# A nanobody against a Bacillota protein encoded in hypervariable junctions of pilus gene clusters

The nanobody covered a surface formed by a short strand, its flanking loops and an acidic helical stretch with a hydrophobic patch. The target was a Bacillota protein encoded in hypervariable junctions of pilus gene clusters.

Target: MSNLLEYKGYFGTVEFSANDKVLFGKVIGLNSLISFEGESIESLQKDFEAAVDDYLDLCAEKDLEPEKVYRGSFNVRVTPELHKNLVLYSASHSQTLNATVEEAIKHYILHNL

Starting nanobody: EVQLVESGGGVVQPGGSLRLSCAASGFDFSYSNMSWYRQAAGIERELIASIKRGGDTSYVDSVKGRFTISRDNSENTMYLQMNSLRAEDTGLYYCASKERIILGPRPAPTYWGQGTLVTVSS

Predicted complex (target, then binder):
């Protein structure tokens, strides 16, 4: 099970440093670094939320668009046989390869929720 | 260019006080966590105090109650008030900064000053 914090559409990891005796984490899914830490779960959550707010404020100060966590694009590698079958299915249903993959992923995720 | 410049070091007698300053430039000081490190001769540099953007502080046990870290975000300056100084506090005191928010895919190094010498001797 993933232990991710969520705030304003951003997700943060939760890790423990035995050397520093502190909980810490960073926001995932961005090119930017947003890090936070706390000595308790409560202070970690508070610092995470503050770090996200600070990121948004800094973007506004610099007149920059905040990064979106998920852009709908990612790379995968599949077997040649599956690749062939995806292409054939897409053509037979008059849709793009991307559309076929999106339907398949959507079906899988909804079926297994 | 990132610069951290420490000042305020000097020679004091045991029980005395000093106030160190760290003037920062070249990065987003107010969005950075700041800290003080100390290095005695022949020993590794040790973290002694830290301060977050929001003012939360942390100290090692050997300085708790004697040292106070503070920051002035409007002046891009961090301070260390050192009271009840002891001989074991002698060493080079370094200011350090780590940006907790880095826009875009760039390195997140720790920035260091050159150090200011504190000597506690009778």
């Amino acid at each position: 099970m993933s232990n991710l914090l969520e705030y304003k559409g951003y997700f943060g990891t939760v890790e423990f440093s035995a050397n520093d005796k502190v909980l810490f984490g960073k926001v995932i899914g961005l090119n930017s670094l947003i890090s936070f830490e706390g000595e308790s779960i409560e202070s970690l959550q508070k610092d995470f939320e503050a770090a996200v707010d600070d990121y948004l404020d800094l973007c506004a100060e610099k007149d920059l668009e905040p990064e979106k966590v998920y852009r709908g694009s990612f790379n995968v590698r599949v077997t040649p046989e599956l690749h062939k079958n995806l292409v054939l299915y897409s053509a037979s249903h008059s849709q793009t390869l991307n559309a076929t993959v999106e339907e398949a992923i959507k079906h899988y995720i909804l079926h297994n929720l | 260019e990132v610069q951290l410049v420490e000042s305020g070091g000097g020679v004091v007698q045991p029980g005395g006080s000093l106030r160190l300053s760290c003037a920062a430039s070249g990065f987003d000081f107010s969005y950075s966590n700041m800290s003080w490190y100390r290095q005695a001769a022949g020993i590794e540099r040790e973290l002694i105090a830290s301060i977050k953007r929001g003012g939360d502080t942390s100290y090692v046990d050997s300085v708790k109650g004697r040292f106070t870290i503070s920051r002035d975000n409007s002046e891009n300056t961090m301070y260390l008030q050192m009271n009840s100084l002891r001989a074991e506090d002698t060493g080079l005191y370094y200011c350090a900064s780590k940006e907790r928010i880095i826009l875009g895919p760039r390195p997140a190094p720790t920035y260091w000053g050159q150090g200011t010498l504190v000597t506690v001797s009778s």

In the starting design, the binder's CDR3 paired its backbone with target L33 and S35 and laid I101 and L103 against target Y55 and L58. Binder K52, R53 and R100 met the charges of target D47 and D54, while CDR1 rested farther along the helical stretch.

All structures and binding changes came from computational prediction, and none was measured. Each mutant was compared with its parent, the best design up to that point. Numbering is sequential along each chain and follows no antibody scheme, and swaps always name binder residues.

## 1. K52→N + A108→P

K52 in CDR2 formed a salt bridge with target D47, lay against target E37 and hydrogen-bonded to its backbone. A108 in CDR3 grazed target L33. The mutant was a far poorer predicted binder, with no reliable placement on the target. Lost charge or a proline-constrained loop could have been responsible.

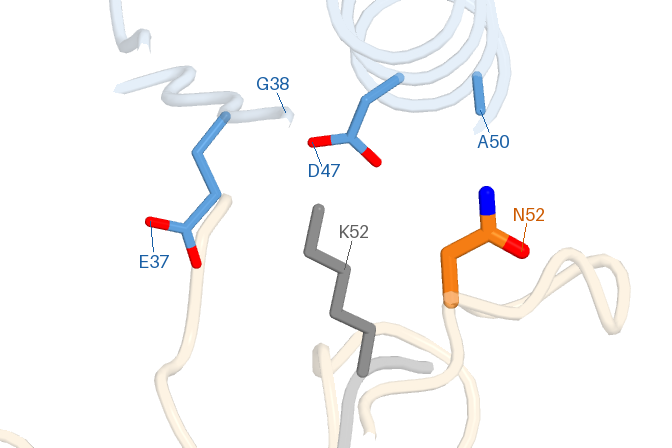
K52→N near target E37, D47 and A50, with the old side chain gray, the new one orange and target residues blue. Each close-up shows one of several predicted models, with close polar atoms joined by dashes; only those that persist from model to model count as bonds in the text.

## 2. K52→R + E99→Y

K52 linked target E37 and D47, whereas E99 in CDR3 had no lasting contact. The pair gave a poorer predicted binder whose position was uncertain. Arginine kept the charge, so its bulk or the new tyrosine may have interfered.

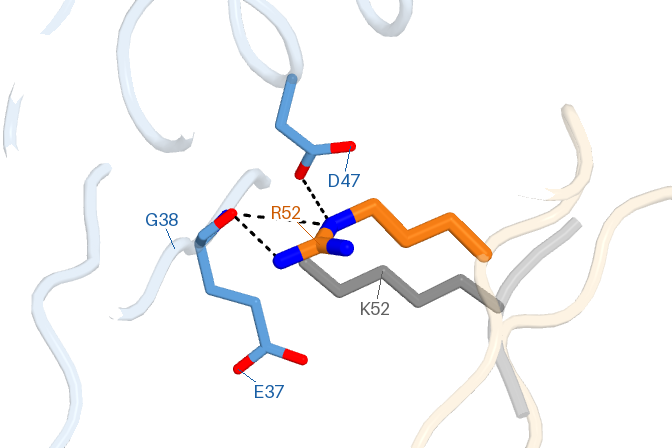
K52→R beside target E37, G38 and D47.

## 3. L103→V + P105→I

In CDR3, L103 rested on target Y55 and L58, and P105 brushed target N31. This was a far poorer predicted binder, and no dependable complex emerged. Shorter hydrophobic reach and a looser loop were both plausible causes.

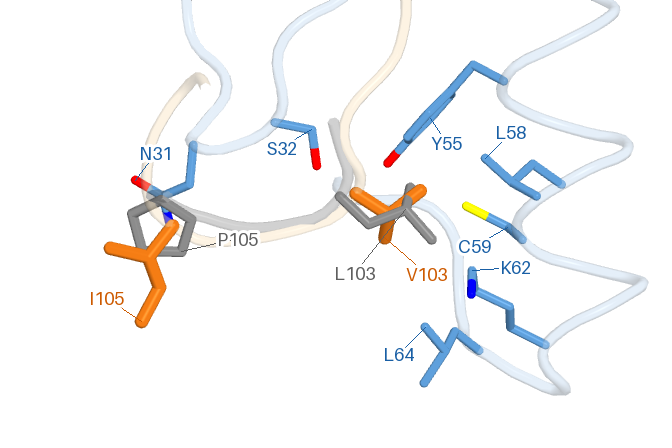
L103→V + P105→I with target N31, S32, Y55 and L58.

## 4. D28→V + R100→H

D28 in CDR1 paired with target K62. R100 hydrogen-bonded through its backbone to target S35, lay on A51 and bridged D47 and D54. A poorer predicted binder resulted, without a settled binding mode, perhaps because neither replacement could sustain the salt bridges.

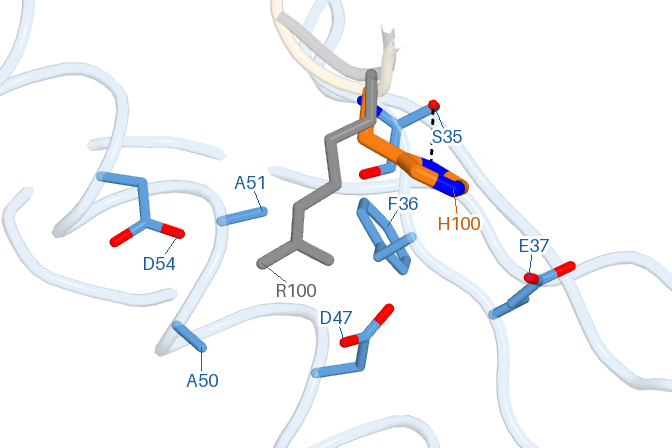
R100→H among target S35, D47, A51 and D54.

## 5. K52→Y + I102→K

K52 engaged target E37 and D47, while I102 in CDR3 met target L33 through packing and a backbone hydrogen bond. The mutant proved a poorer predicted binder and could not be placed with confidence. Removing a charge near an acid, or adding one beside a leucine, may have been costly.

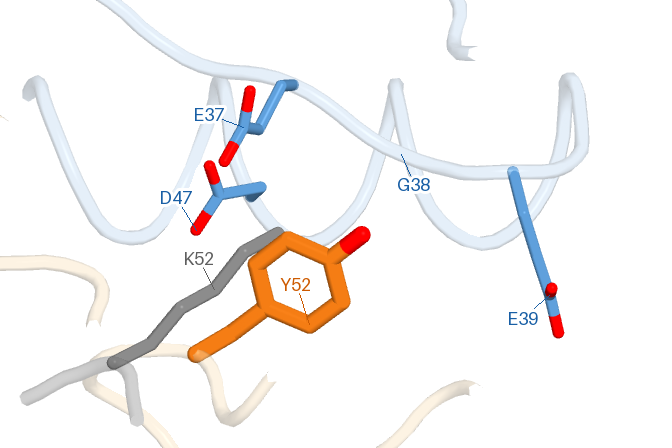
K52→Y near target E37, E39 and D47.

## 6. I102→V

I102, the backbone and packing partner of target L33, was shortened by one carbon. The result was a better predicted binder, which became the parent. V102 kept both interactions, and binder I101 gained contact with target I34 and A51. The smaller side chain, still branched and suited to an extended backbone, probably let its neighbour settle closer.

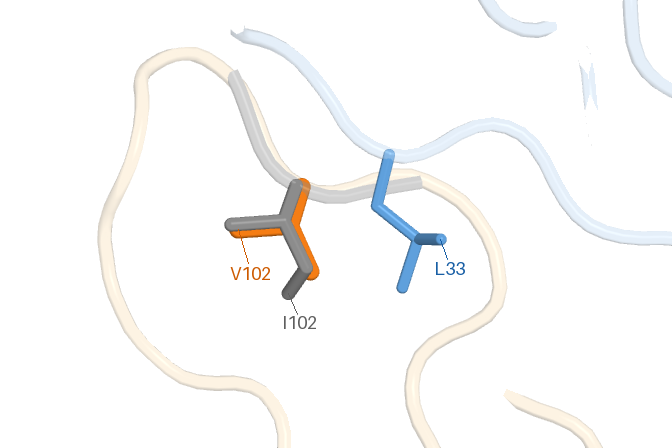
I102→V beside target L33.

## 7. N33→D + G104→I

N33 in CDR1 skimmed target E37, and the G104 backbone in CDR3 hydrogen-bonded to target S32. Together the swaps made a poorer predicted binder. Neither new residue held a contact. Binder L103 took over the bond to target S32, but binder R100 lost its bridge to target D54, and binder S58 its bond to target E39. Loop rearrangement or repulsion between acids may have contributed.

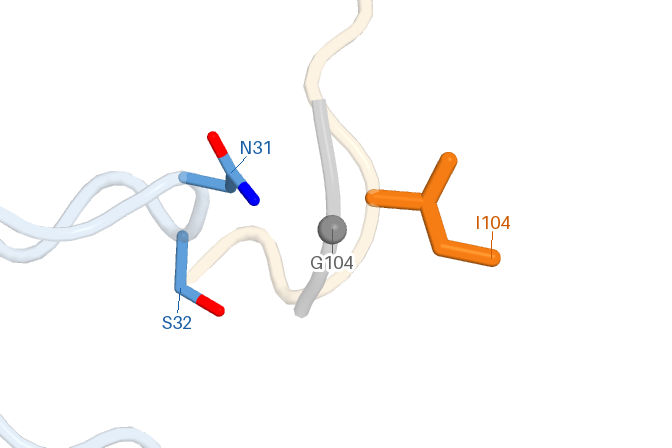
G104→I near target N31 and S32.

## 8. D28→E + E99→D

In this parent, D28 only grazed target L58, and E99 lightly met target L33 and S35. The mutant was a poorer predicted binder. E28 packed against target L58 and bridged to target K62, but D99 held no contact and binder I101 left target I34 and A51. The CDR3 losses may have outweighed the CDR1 gains.

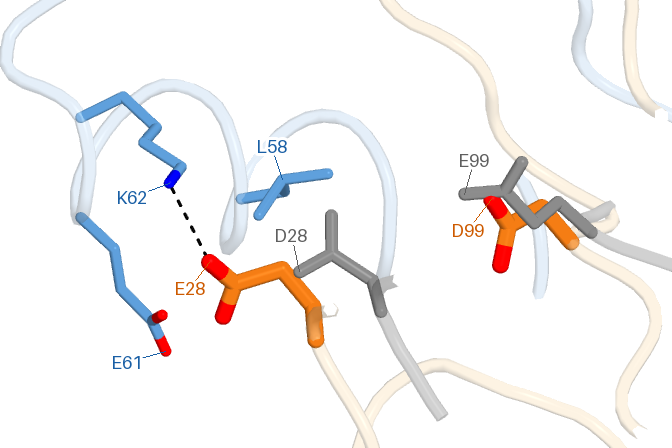
D28→E + E99→D with target L58, E61 and K62.

## 9. R53→N + V102→W

R53 in CDR2 packed and formed a salt bridge with target D54, and V102 lay along target L33. The combination yielded a far poorer predicted binder with no trustworthy arrangement. Asparagine removed a complementary charge, and tryptophan may have crowded the paired backbones.

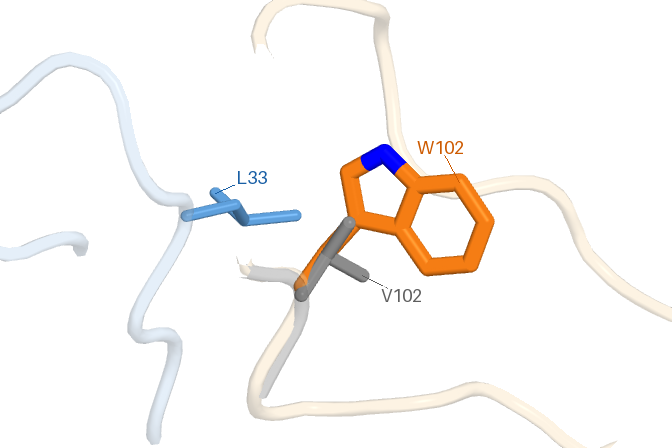
V102→W next to target L33.

## 10. N33→I + S58→K

N33 was in marginal contact with target E37, and S58 in CDR2 hydrogen-bonded to target E39. This mutant was a better predicted binder, and both swaps were carried forward. K58 packed and formed a salt bridge with target E39, while I33 had no regular partner. Binder D28 paired with target K62 and binder Y31 reached target D57, although binder I101 left target I34 and A51. The charge pair at E39 was a likely contributor, but was not tested alone.

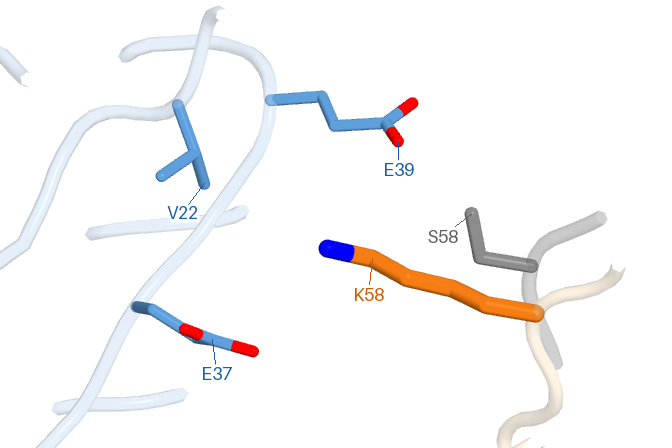
S58→K with target V22, E37 and E39.

## 11. Y31→K

Y31 in CDR1 spread over target D54, D57, L58 and E61, hydrogen-bonding to the last. Lysine made a far poorer predicted binder. It touched only target D54, and the salt bridges of binder D28 and K58 disappeared. Despite its acidity, this patch apparently favored a broad ring over a positive charge.

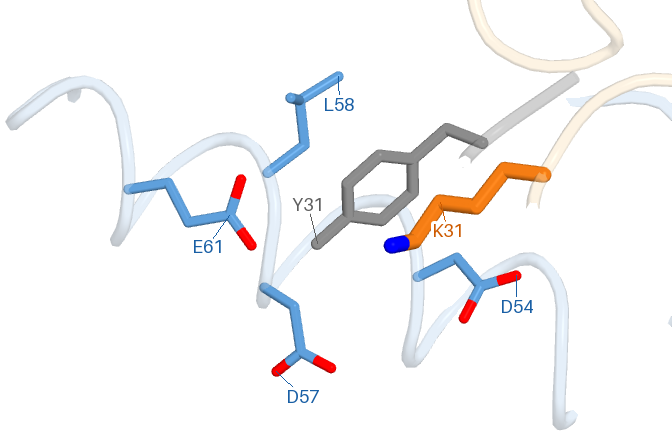
Y31→K against target D54, D57, L58 and E61.

## 12. V102→I + G104→P

V102 paired with target L33, and G104 with target S32. The outcome was a far poorer predicted binder. I102 kept the valine's contacts, but P104 made none that lasted, and binder R100 lost one hydrogen bond to target S35. Since the starting interface had accommodated isoleucine, proline's restricted backbone seemed the likelier cause.

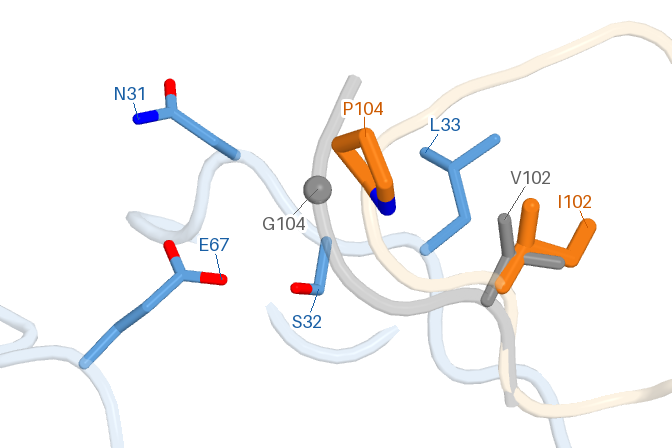
V102→I + G104→P near target N31, S32 and L33.

## 13. Y31→H

Y31 covered target D54, D57, L58 and E61. With histidine, the nanobody was a poorer predicted binder. H31 retained only target D54 and L58, and binder D28 lost its salt bridge. The smaller ring seemed a partial substitute, consistent with a milder penalty than lysine's.

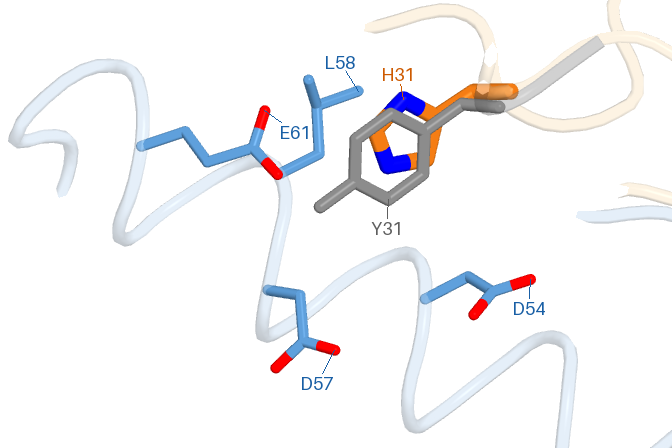
Y31→H facing target D54, D57, L58 and E61.

## 14. K52→H + R100→K

K52 held target E37 and D47, and R100 spanned target S35, D47, A51 and D54. These swaps produced a poorer predicted binder. H52 merely brushed target E37. K100 kept the bonds to target S35 and D47 but missed A51 and D54, suggesting that one amino group could not replace arginine's wide guanidinium.

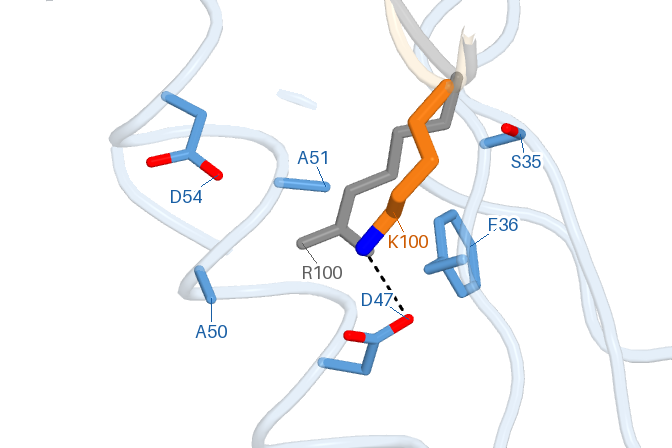
R100→K among target S35, D47, A51 and D54.

## 15. I33→N + K52→N

I33 had no persistent contact, while K52 bonded to target E37 and D47. The mutant emerged as a poorer predicted binder. N33 hydrogen-bonded to target E37, but N52 scarcely reached target D47. Binder R53 and I101 gained packing, whereas binder D28 lost its bridge and Y31 its packing against target D57 and E61. A loosened CDR1 may have compounded the lost charge.

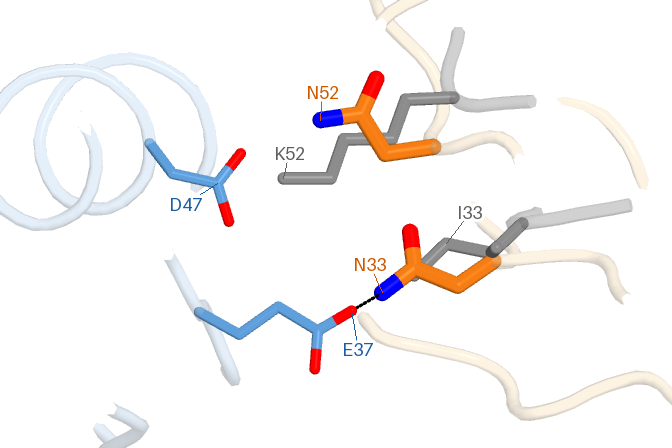
I33→N + K52→N beside target E37 and D47.

## 16. K52→N + G104→S

K52 contacted target E37 and D47, and G104 bonded to target S32. This was a comparable predicted binder, and the parent was retained. N52 grazed target D47 and A50, S104 held no contact, and binder D28 and K58 lost their bridges. Binder R53, however, gained packing and a salt bridge to target D57. That may have compensated, and K52 was evidently dispensable in this setting.

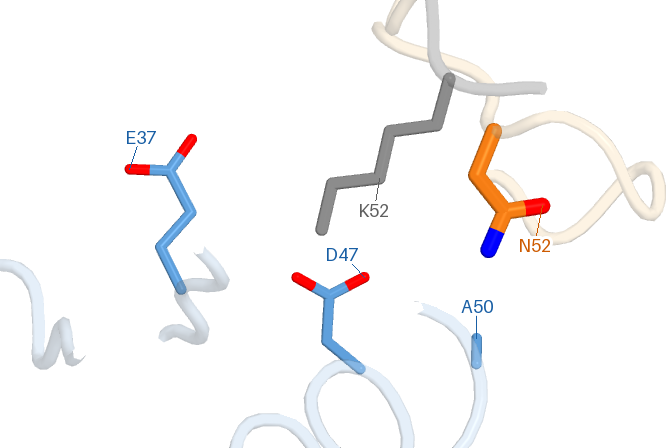
K52→N with target E37, D47 and A50.

## 17. P109→E + T110→E

P109 and T110, late in CDR3, had no sustained contact with the target. The two glutamates gave a better predicted binder, which became the parent. Neither engaged the target, so the contacts did not explain the gain.

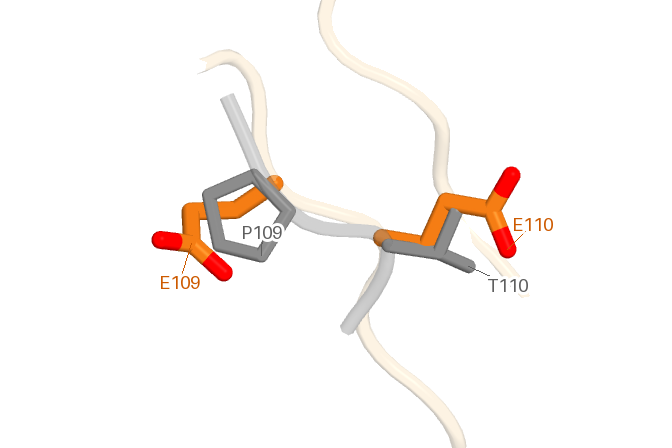
P109→E + T110→E, with no target residue close enough to be drawn.

## 18. R100→L

R100 bonded to target S35, lay on A51 and bridged D47 and D54. Leucine left a poorer predicted binder. The backbone bonds survived, but the packing and both salt bridges vanished, implying that the long, charged side chain mattered in its own right.

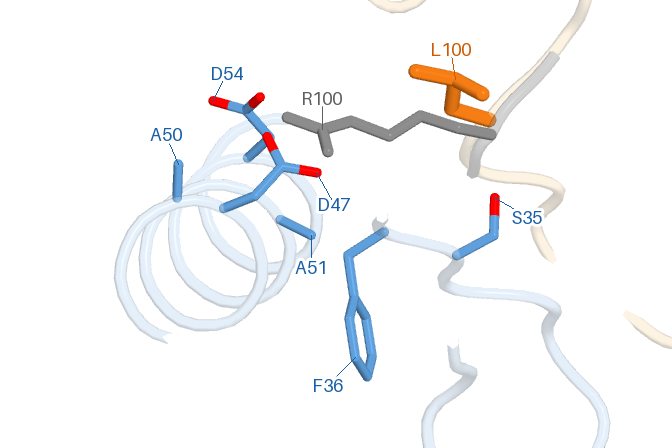
R100→L amid target S35, D47, A51 and D54.

## 19. L103→V + G104→A

L103 covered target Y55 and L58, and G104 hydrogen-bonded to target S32. The mutant was a poorer predicted binder. V103 reached only target Y55, and A104 just brushed target N31 and S32. Reduced hydrophobic cover, the missing bond or both could have accounted for the decline.

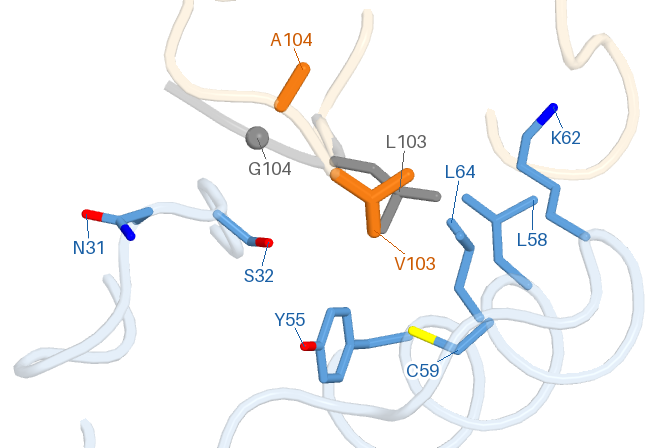
L103→V + G104→A near target N31, S32, Y55 and L58.

## What the predictions favored

Mutant 17 ranked highest. Carrying N33→I + S58→K + I102→V + P109→E + T110→E, it was a far better predicted binder than the start, with a confidently modelled interface.

Final nanobody: EVQLVESGGGVVQPGGSLRLSCAASGFDFSYSIMSWYRQAAGIERELIASIKRGGDTKYVDSVKGRFTISRDNSENTMYLQMNSLRAEDTGLYYCASKERIVLGPRPAEEYWGQGTLVTVSS

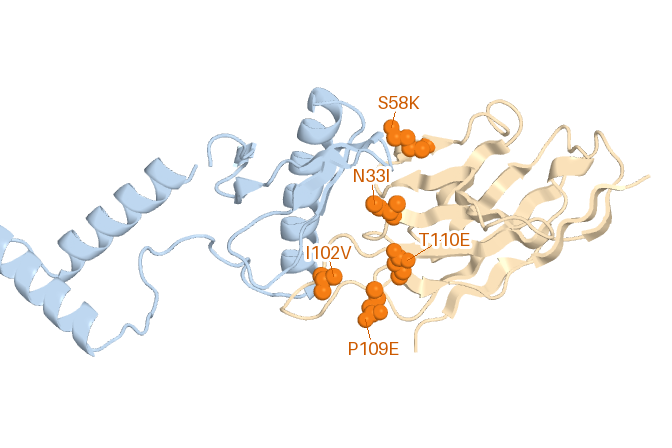
The whole final complex, with the target pale blue, the binder pale orange and side chains that differ from the start as orange spheres.

The predictions favored a CDR3 whose backbone bonded to target S32, L33 and S35. Within it, the preferred residues were arginine at 100 to span target D47 and D54, hydrophobic I101 and L103 around target Y55 and L58, and a compact valine at 102. Glycine suited position 104, although serine was tolerated in one pairing. Glutamates at 109 and 110 helped jointly, for no evident reason.

Around this core, the predictions favored binder Y31 across the helical surface, an acid at 28 facing target K62, and positive charges at binder 52, 53 and 58 facing target D47, D54 and E39, with K52 replaceable in one context. They argued against lysine or histidine at binder 31 and leucine at 100. Less directly, from paired swaps, they also discouraged bulk or charge at 102, a shorter side chain at 103, and a rigid or bulky residue at 104.